Side-chain swaps in an antibody Fv modelled against a PNKP phosphatase domain

The binder covered a surface made of helix faces, neighbouring strands and the loops between them, where small nonpolar side chains lay beside a cluster of charged ones. The target was a polynucleotide kinase PNKP phosphatase domain-containing protein from Enterobacteriaceae, and the binder was an antibody Fv. All structures and binding effects described here were predicted by computation, and none was measured.

Target sequence: MTTADIVVFDLDNTLADHRHREYLIPGPDMMGYAPNWDRFSLACEKDTPIMANIALLVALSRHYRIFILTSRGEVAYAETAAWLSLFQIPYDRLIMRGEKEHRPPAEVKRDWIRNIGTENILCAFDDNPDVCAAIRSMGVTCHQVA

Starting design: VH: QVQLQESGPGLVKPSETLSLTCTVSGFSVSLYELHWVRQAPGKGLEWLGVILSFEDTYYNTPFTSRLTISVDTSKNQFSLKLSSVTAADTAVYYCARQRSAYFSHWGQGTLVTVSS VL: EIVLTQSPDFQSVTPKEKVTITCRASQSLNVLLHWYQQKPDQSPKLLIKHAKTLESGIPSRFSGSGSGTDFTLTINSLEAEDAATYYCQQSLKYPYTFGQGTKLEIK

Modelled complex:
């Protein structure tokens, strides 16, 4: 009986290339407050797909449940869901940052991974080295993407 | 294989509490958003509420004071309690699992009649 | 609360005809609109997800279109087993809501 049937994917810089909206990233002194990211998050509809990682996700989805965990703010839920549908990305769950959640991505995703249960997770994919380190520290294999 | 099955009494007296259980297989109740939907005889579908994977709940506005949705992970079940029922609560009750943003799997439904 | 209004409420149809059912939302949903089929004494069955993506195992005569506030379910060559009630459902925000339903009967 498989107990590790979930594969976790990050969204930004893992499936979606956000270079076109990087000018909307808040300045360093403004990064600690989630609403300061709202303009950046809401501009996601024109992100280019990272096709190699999407192809890997699609292949894995034939055998595993796909959970997308993103520190992108839930204010952009509709835009995010539309983008995922446009590129036919199969997923079971999309978990996004709540409007009152201000912690760094590594801390947020660590809590999400704990709540999912590390025993249920085959592996994770993320571009952020701090997130990868946090996930690995929980005993979960994490594949850092480019 | 993903399956959901509603169970509970088919008859409930007015003013009492309607209590239903959804037993699931093929997935863990703790990992998915799980919903209750009902349908009065001859009427359309009505969303009642959801329990999220961290036990946060959201209820449809008319039910906020009467409805409780809860999960029992040890039995792989989630449940509905609706207090102070009237004849207007007579309906077929469905449990459903969300995938992505839509209801991918439904139970078969169970009729609950509220009558003296 | 997001109100979904379907049209028509009821339609009596002949096999092999093209059938169109509409759903209008009180606010933009982007593509977060889904279609279900319900046959008598059965639970609802997902047909179309995200406005236009056909669910696995659903016949290709079913298709969906639209975004924003106006959505359409089309059955291109109606078959007898398509006699059912059809519902649209939005998932943009809680409370999730359904359209009032469209009942199709065979002449």
């Amino acid at each position: 009986m498989t107990t590790a049937d979930i594969v976790v994917f990050d969204l930004d810089n893992t499936l979606a290339d956000h270079r076109h909206r990087e000018y909307l990233i808040p300045g360093p002194d403004m990064m600690g407050y989630a609403p300061n990211w709202d303009r950046f998050s809401l501009a996601c509809e024109k992100d280019t797909p990272i096709m190699a990682n999407i192809a890997l996700l699609v292949a894995l989805s034939r055998h595993y449940r796909i959970f997308i965990l993103t520190s992108r703010g839930e204010v952009a839920y509709a835009e995010t869901a539309a983008w995922l549908s446009l590129f036919q990305i199969p997923y079971d769950r999309l978990i996004m940052r709540g409007e009152k959640e201000h912690r760094p991505p590594a801390e947020v995703k660590r809590d999400w991974i704990r709540n999912i249960g590390t025993e249920n997770i085959l592996c994770a994919f993320d571009d952020n080295p701090d997130v990868c380190a946090a996930i690995r520290s929980m005993g979960v294999t994490c594949h850092q993407v480019a | 294989q993903v399956q959901l099955q509603e169970s509970g009494p088919g008859l409930v007296k007015p003013s009492e509490t309607l209590s239903l259980t959804c037993t699931v297989s093929g997935f863990s109740v703790s990992l998915y958003e799980l919903h209750w939907v009902r349908q009065a005889p001859g009427k359309g579908l009505e969303w009642l509420g959801v329990i999220l994977s961290f036990e946060d709940t959201y209820y449809n506005t008319p039910f906020t004071s009467r409805l409780t949705i809860s999960v029992d992970t040890s039995k792989n079940q989630f449940s509905l309690k609706l207090s102070s029922v009237t004849a207007a609560d007579t309906a077929v009750y469905y449990c459903a699992r969300q995938r992505s943003a839509y209801f991918s799997h439904w139970g078969q439904g169970t009729l609950v009649t509220v009558s003296s | 609360e997001i109100v979904l209004t379907q049209s028509p409420d009821f339609q009596s149809v002949t096999p092999k005809e093209k059938v169109t059912i509409t759903c209008r939302a009180s606010q933009s949903l982007n593509v977060l609109l889904h279609w279900y089929q319900q046959k008598p004494d059965q639970s609802p069955k997902l047909l179309i997800k995200h406005a236009k993506t056909l669910e696995s195992g659903i016949p290709s005569r079913f298709s969906g279109s639209g975004s924003g506030t106006d959505f359409t379910l089309t059955i291109n060559s109606l078959e007898a087993e398509d006699a059912a009630t059809y519902y649209c459902q939005q998932s943009l925000k809680y409370p999730y809501t359904f359209g009032q339903g469209t009942k199709l009967e065979i002449k």

Numbering is sequential along each chain; binder residues are marked VH or VL, and unmarked residues belong to the target. At the start, VH covered the charged cluster: VH E33 formed a salt bridge with R93, VH R99 paired with D92, and VH Y32 hydrogen bonded to R65 and D92. VL lay along the helix running from Y77 to S85. This sequence was the first working design, and each new design was built on and compared with the working design of the time.

VL V31→K gave a large predicted loss. The valine in CDR-L1 had rested against A82, whereas the lysine variant could not be placed on the target with confidence. A long, charged side chain probably suited this small nonpolar spot poorly.

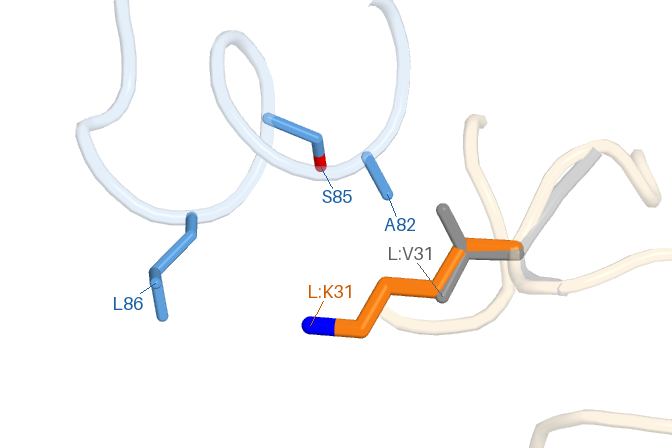
VL V31→K overlaid on the earlier pose, with the old side chain gray, the new one orange and target A82, S85 and L86 blue. In every panel, a dashed line is a polar contact in that particular model; some don't hold up in repeat predictions, and the text doesn't count them.

With VL S91→G, the design was expected to be a weaker binder. Both residues only grazed Y77 from CDR-L3. Elsewhere, VL L92 gained contact with A78, but VH Y32 lost its hold on D92. Glycine may have loosened the loop, although the local contacts did not explain the result.

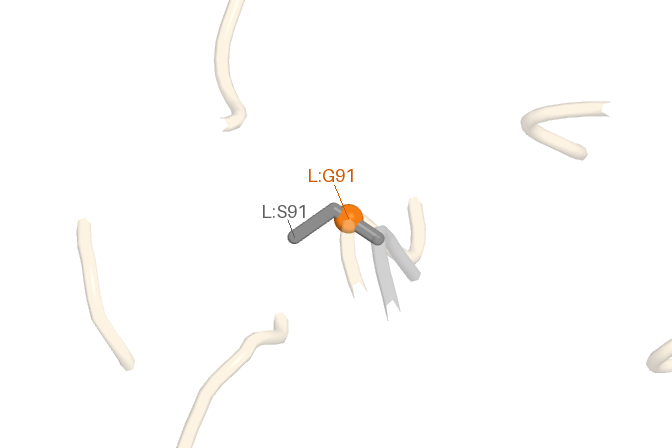
VL S91→G, with no target residue near enough to be drawn.

VH Y58→S + VL L32→Q produced a large predicted loss. VH position 58 made no lasting target contact in either form. VL L32 had nestled against Y77, A78 and A81, while the glutamine lay against A82 and S85 in a shifted pose and hydrogen bonded to the A82 backbone. Leaving the nonpolar patch was a plausible cost, but neither swap was tested alone.

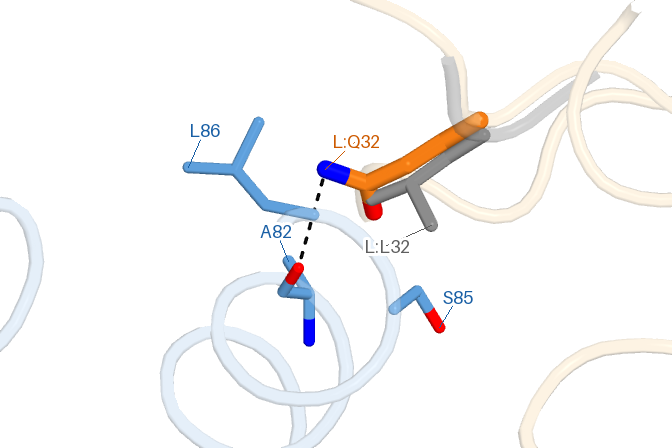
VL L32→Q beside target A82, S85 and L86, with the old binder overlaid on the new pose.

VL L32→F was expected to make a much weaker binder. The leucine's fit against Y77, A78 and A81 gave way to a complex with no reliable pose. Since phenylalanine is also hydrophobic, the patch appeared to depend on leucine's size and shape as well as its nonpolar character.

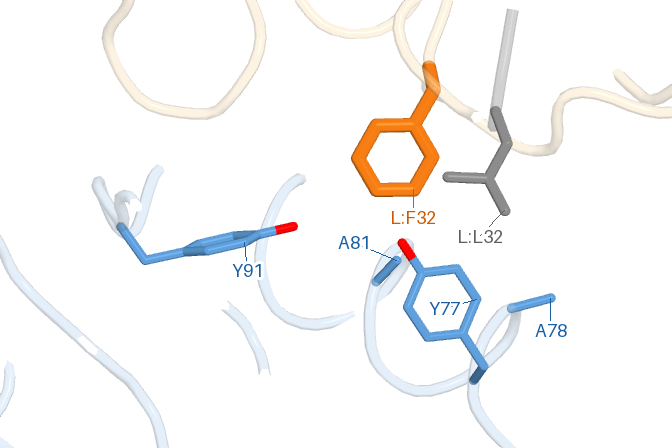
VL L32→F among target Y77, A78, A81 and Y91.

A large predicted loss followed VH F54→N. The CDR-H2 phenylalanine had lain against N115, which the asparagine scarcely reached, and the hydrogen bond from VH Y32 to D92 also disappeared. Although N115 is polar, a broad ring seemed to serve better here than a small polar partner.

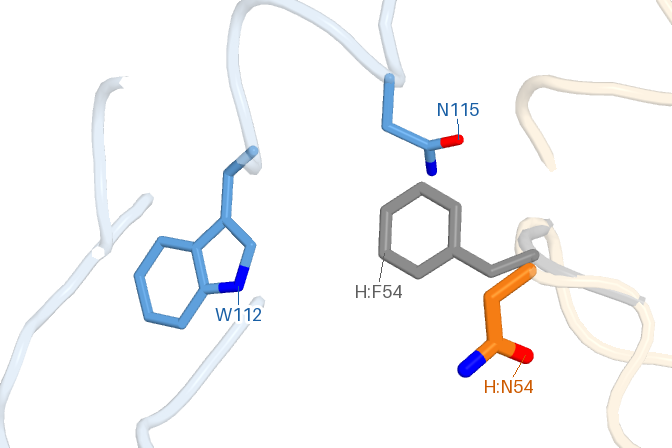
VH F54→N near target W112 and N115.

VL S91→Y came out as a large predicted loss. The serine had brushed Y77, but the tyrosine found no stable contact. The pose moved, breaking the hydrogen bonds from VH G26 and VH Y32 to R65 and separating VH L31 from I116. With glycine also unfavorable, serine may have supported the binder's own shape without crowding it.

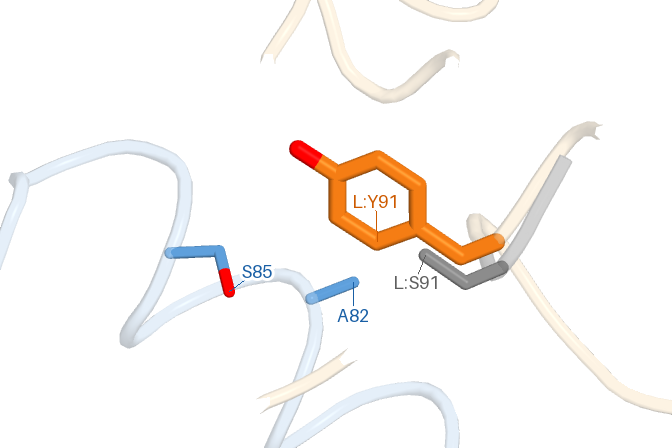
VL S91→Y near target A82 and S85, with the old binder overlaid on the new pose.

The design carrying VH G26→D + VH L31→W was expected to bind much more weakly. VH position 26 kept its backbone hydrogen bond to R65. VH L31 had touched I116 and bonded through its backbone to R93, whereas the tryptophan spread over D5, I6, R65, F67 and N120. Despite that wider reach, VH S100 lost its backbone bond to D92.

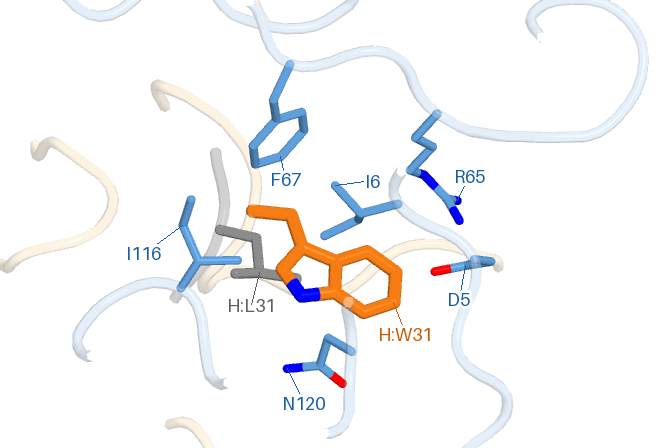
VH L31→W among target D5, I6, R65, F67, I116 and N120.

VH L31→W on its own gave a large predicted loss. The tryptophan settled on I6 and F67 in place of the leucine's contacts with R93 and I116. The pose shifted, and both VH R99 and VH S100 lost contacts with D92. This swap was therefore enough for a large loss without VH G26→D, probably because its bulk displaced the neighbouring loops.

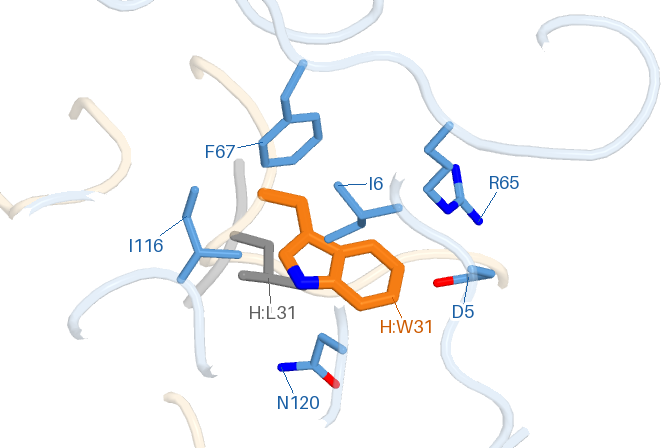
VH L31→W with target I6, F67, I116 and nearby residues.

For VH G26→Y + VL V31→Y, the outcome was a predicted loss. The bond from VH position 26 to R65 survived again, as a backbone bond can when the side chain changes. VL Y31 lay on L86 instead of the valine's partner A82, and VH Y32 and VH S100 lost hydrogen bonds to D92. The effects of the two swaps could not be separated.

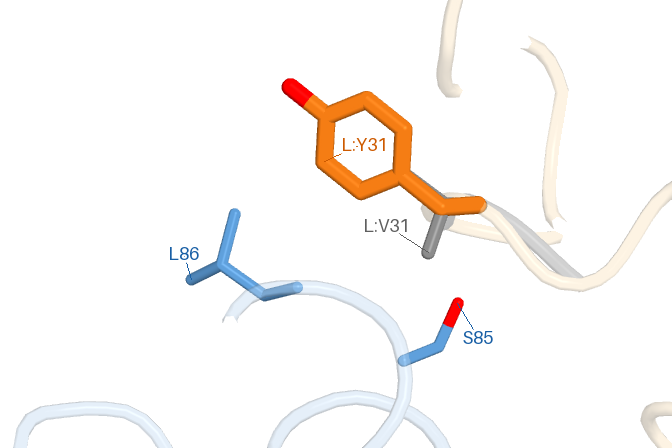
VL V31→Y beside target S85 and L86, with the old binder overlaid on the new pose.

VL N30→G led to a large predicted loss. The asparagine had hydrogen bonded to E45 in a target loop, and glycine offered nothing in its place. VH Y32 and VH S100 also lost their bonds to D92, suggesting that this polar contact helped to steady the wider interface.

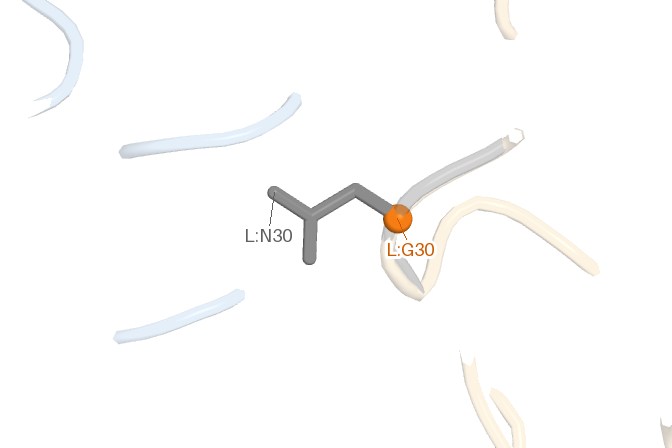
VL N30→G, with the old binder overlaid on the new pose and no target residue near enough to be drawn.

VH S30→N + VH S53→N gave a predicted gain. VH N30 just reached N115, where the serine had made no lasting contact, and VH N53 kept the hydrogen bond to R93. The longer amide side chains may have met this polar surface more comfortably, but the contacts changed little and neither swap could be credited alone. The pair was carried forward in the new working design.

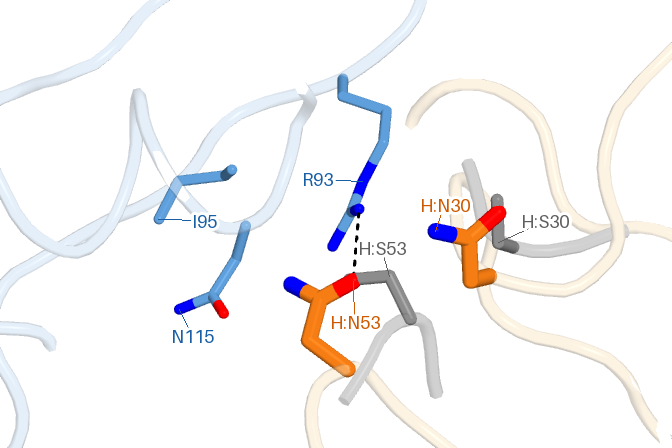
VH S30→N + VH S53→N near target R93, I95 and N115.

VL N30→K + VL Y94→F was expected to yield a weaker binder. The lysine replaced the hydrogen bond to E45 with a salt bridge and leaned on E79, while VL position 94 had no steady contact before or after. VH S100 lost a hydrogen bond to Y91. An exposed salt bridge may barely repay the cost of shedding water, though either swap could have caused the loss.

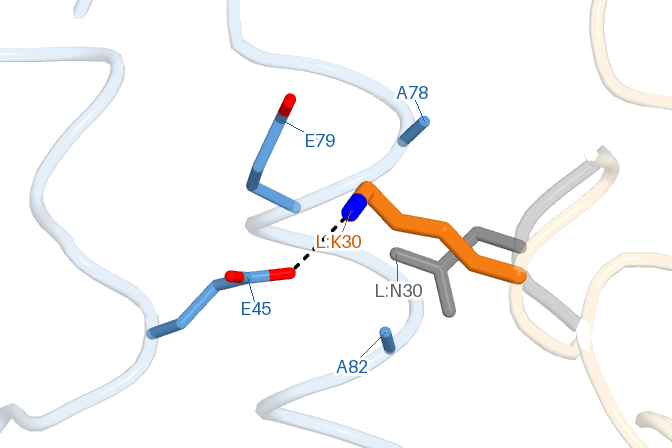
VL N30→K near target E45, A78, E79 and A82.

With VH Y32→L, the design was expected to be a stronger binder. In the working design, the tyrosine had hydrogen bonded to R65 and pressed against F67, D92 and R93; the leucine only skimmed R65 and D92. However, VH R97 now formed a salt bridge with D92 and no longer sat close to the like-charged R65. VH L31 gained contact with F67, and a backbone bond to R65 passed from VH G26 to VH N30. Removing the ring probably let the charges pair more favorably. This became the working design.

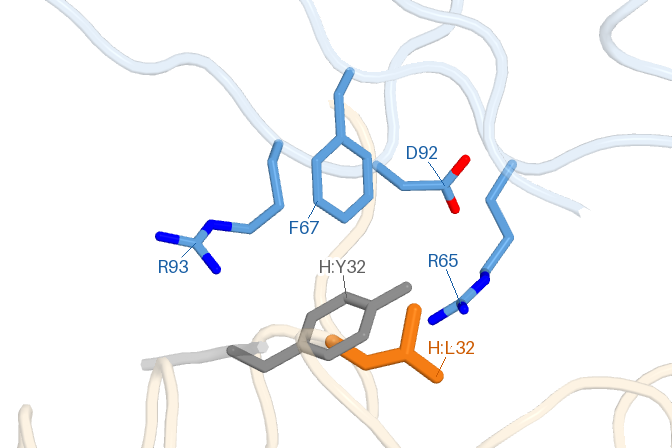
VH Y32→L among target R65, F67, D92 and R93.

VH S100→T resulted in a large predicted loss. Like the serine in CDR-H3, threonine lay against Y91 and hydrogen bonded to its backbone. The differences appeared farther away: VH N30 and VH L31 lost their backbone bonds to R65 and R93, respectively, and VH L31 exchanged F67 for I6 and N120. The added methyl group may have altered how the VH loops sat together.

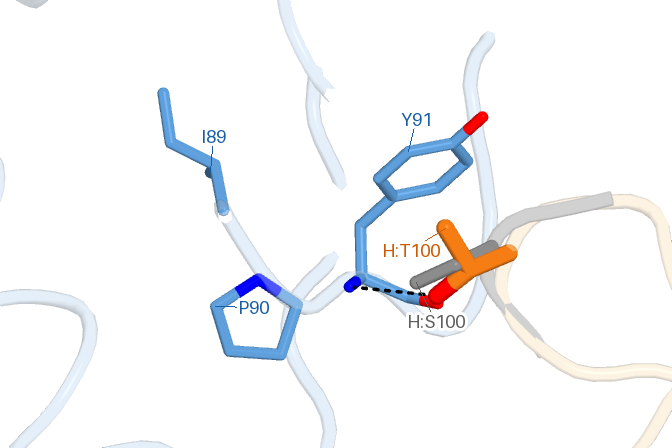
VH S100→T beside target I89, P90 and Y91.

A predicted loss accompanied VL K93→E. Neither residue held a steady contact with the target, and no other contact changed, so the contacts left this result unexplained. Longer-range repulsion from the target's acidic residues was one possibility.

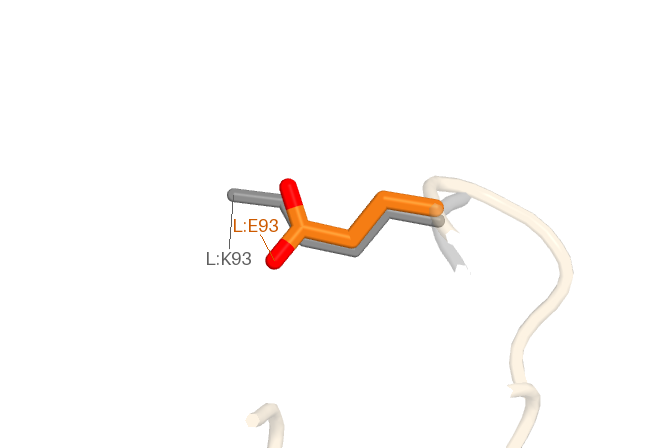
VL K93→E, with no target residue near enough to be drawn.

VH E33→T + VL N30→K was expected to weaken binding. The threonine kept only a hydrogen bond to R93, where the glutamate had supplied packing and a salt bridge. The lysine gave up the asparagine's bond to E45 and this time rested on A82. Either change could have been costly, since each left a charged target residue less well partnered.

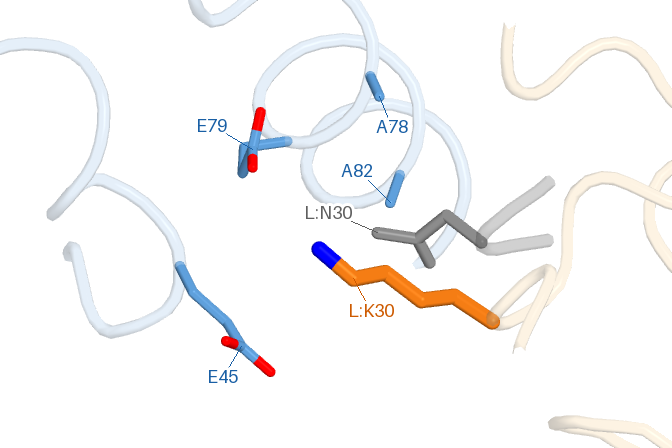
VL N30→K with target E45, A78, E79 and A82.

VL V31→K, now made in the updated working design, gave a predicted loss. The valine's contact with A82 vanished, and the lysine merely brushed S85. VH R97 again came close to R65, and VH N30 lost its backbone bond to that residue. Together with the earlier lysine and tyrosine designs, this pointed to a preference for a compact nonpolar side chain.

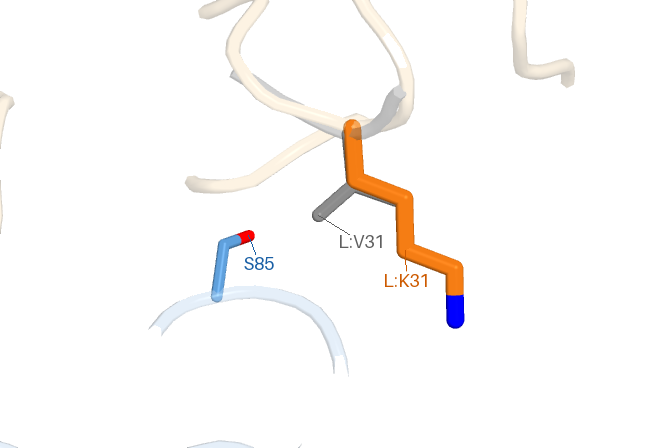
VL V31→K near target S85, with the old binder overlaid on the new pose.

The best design overall carried VH S30→N + VH Y32→L + VH S53→N, with VL unchanged. It was expected to be a stronger binder than the starting design, and its interface was predicted with confidence.

Final design: VH: QVQLQESGPGLVKPSETLSLTCTVSGFSVNLLELHWVRQAPGKGLEWLGVILNFEDTYYNTPFTSRLTISVDTSKNQFSLKLSSVTAADTAVYYCARQRSAYFSHWGQGTLVTVSS VL: EIVLTQSPDFQSVTPKEKVTITCRASQSLNVLLHWYQQKPDQSPKLLIKHAKTLESGIPSRFSGSGSGTDFTLTINSLEAEDAATYYCQQSLKYPYTFGQGTKLEIK

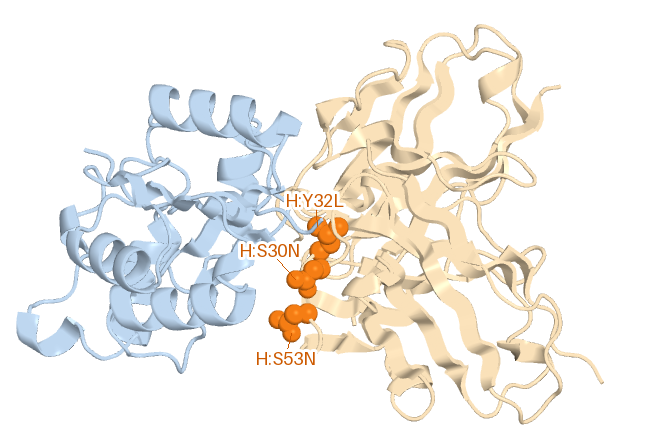
The whole final complex, with the target pale blue, the binder pale orange and the side chains that differ from the start as orange spheres.

At the target's charged cluster, the predictions favored complementary charges: an acid at VH 33 for R93, and arginines at VH 97 and VH 99 for D92, with VH R97 clear of R65. Backbone hydrogen bonds surrounded these pairs, from VH S28 and VH N30 to R65, from VH L31 and VH L52 to R93, and from VH S100 to Y91. The preferred side chains were leucine at VH 31 against F67 and I116, leucine over tyrosine at VH 32, phenylalanine at VH 54 and serine at VH 100. Asparagines at VH 30 and VH 53 were favored as a pair.

On the helical side, the predictions favored modestly sized aliphatic residues, VL V31 on A82 and VL L32 on Y77, A78 and A81, flanked by the hydrogen bonds of VL N30 to E45 and VL H50 to S85. They argued against larger rings at VH 31, VL 32 and VL 91, glycine at VL 30 or VL 91, lysine at VL 31 and charge reversal at VL 93. A side chain that touched more of the target often came with weaker predicted binding, so the effect of a swap on neighbouring bonds and charge pairs appeared to matter as much as its own contacts.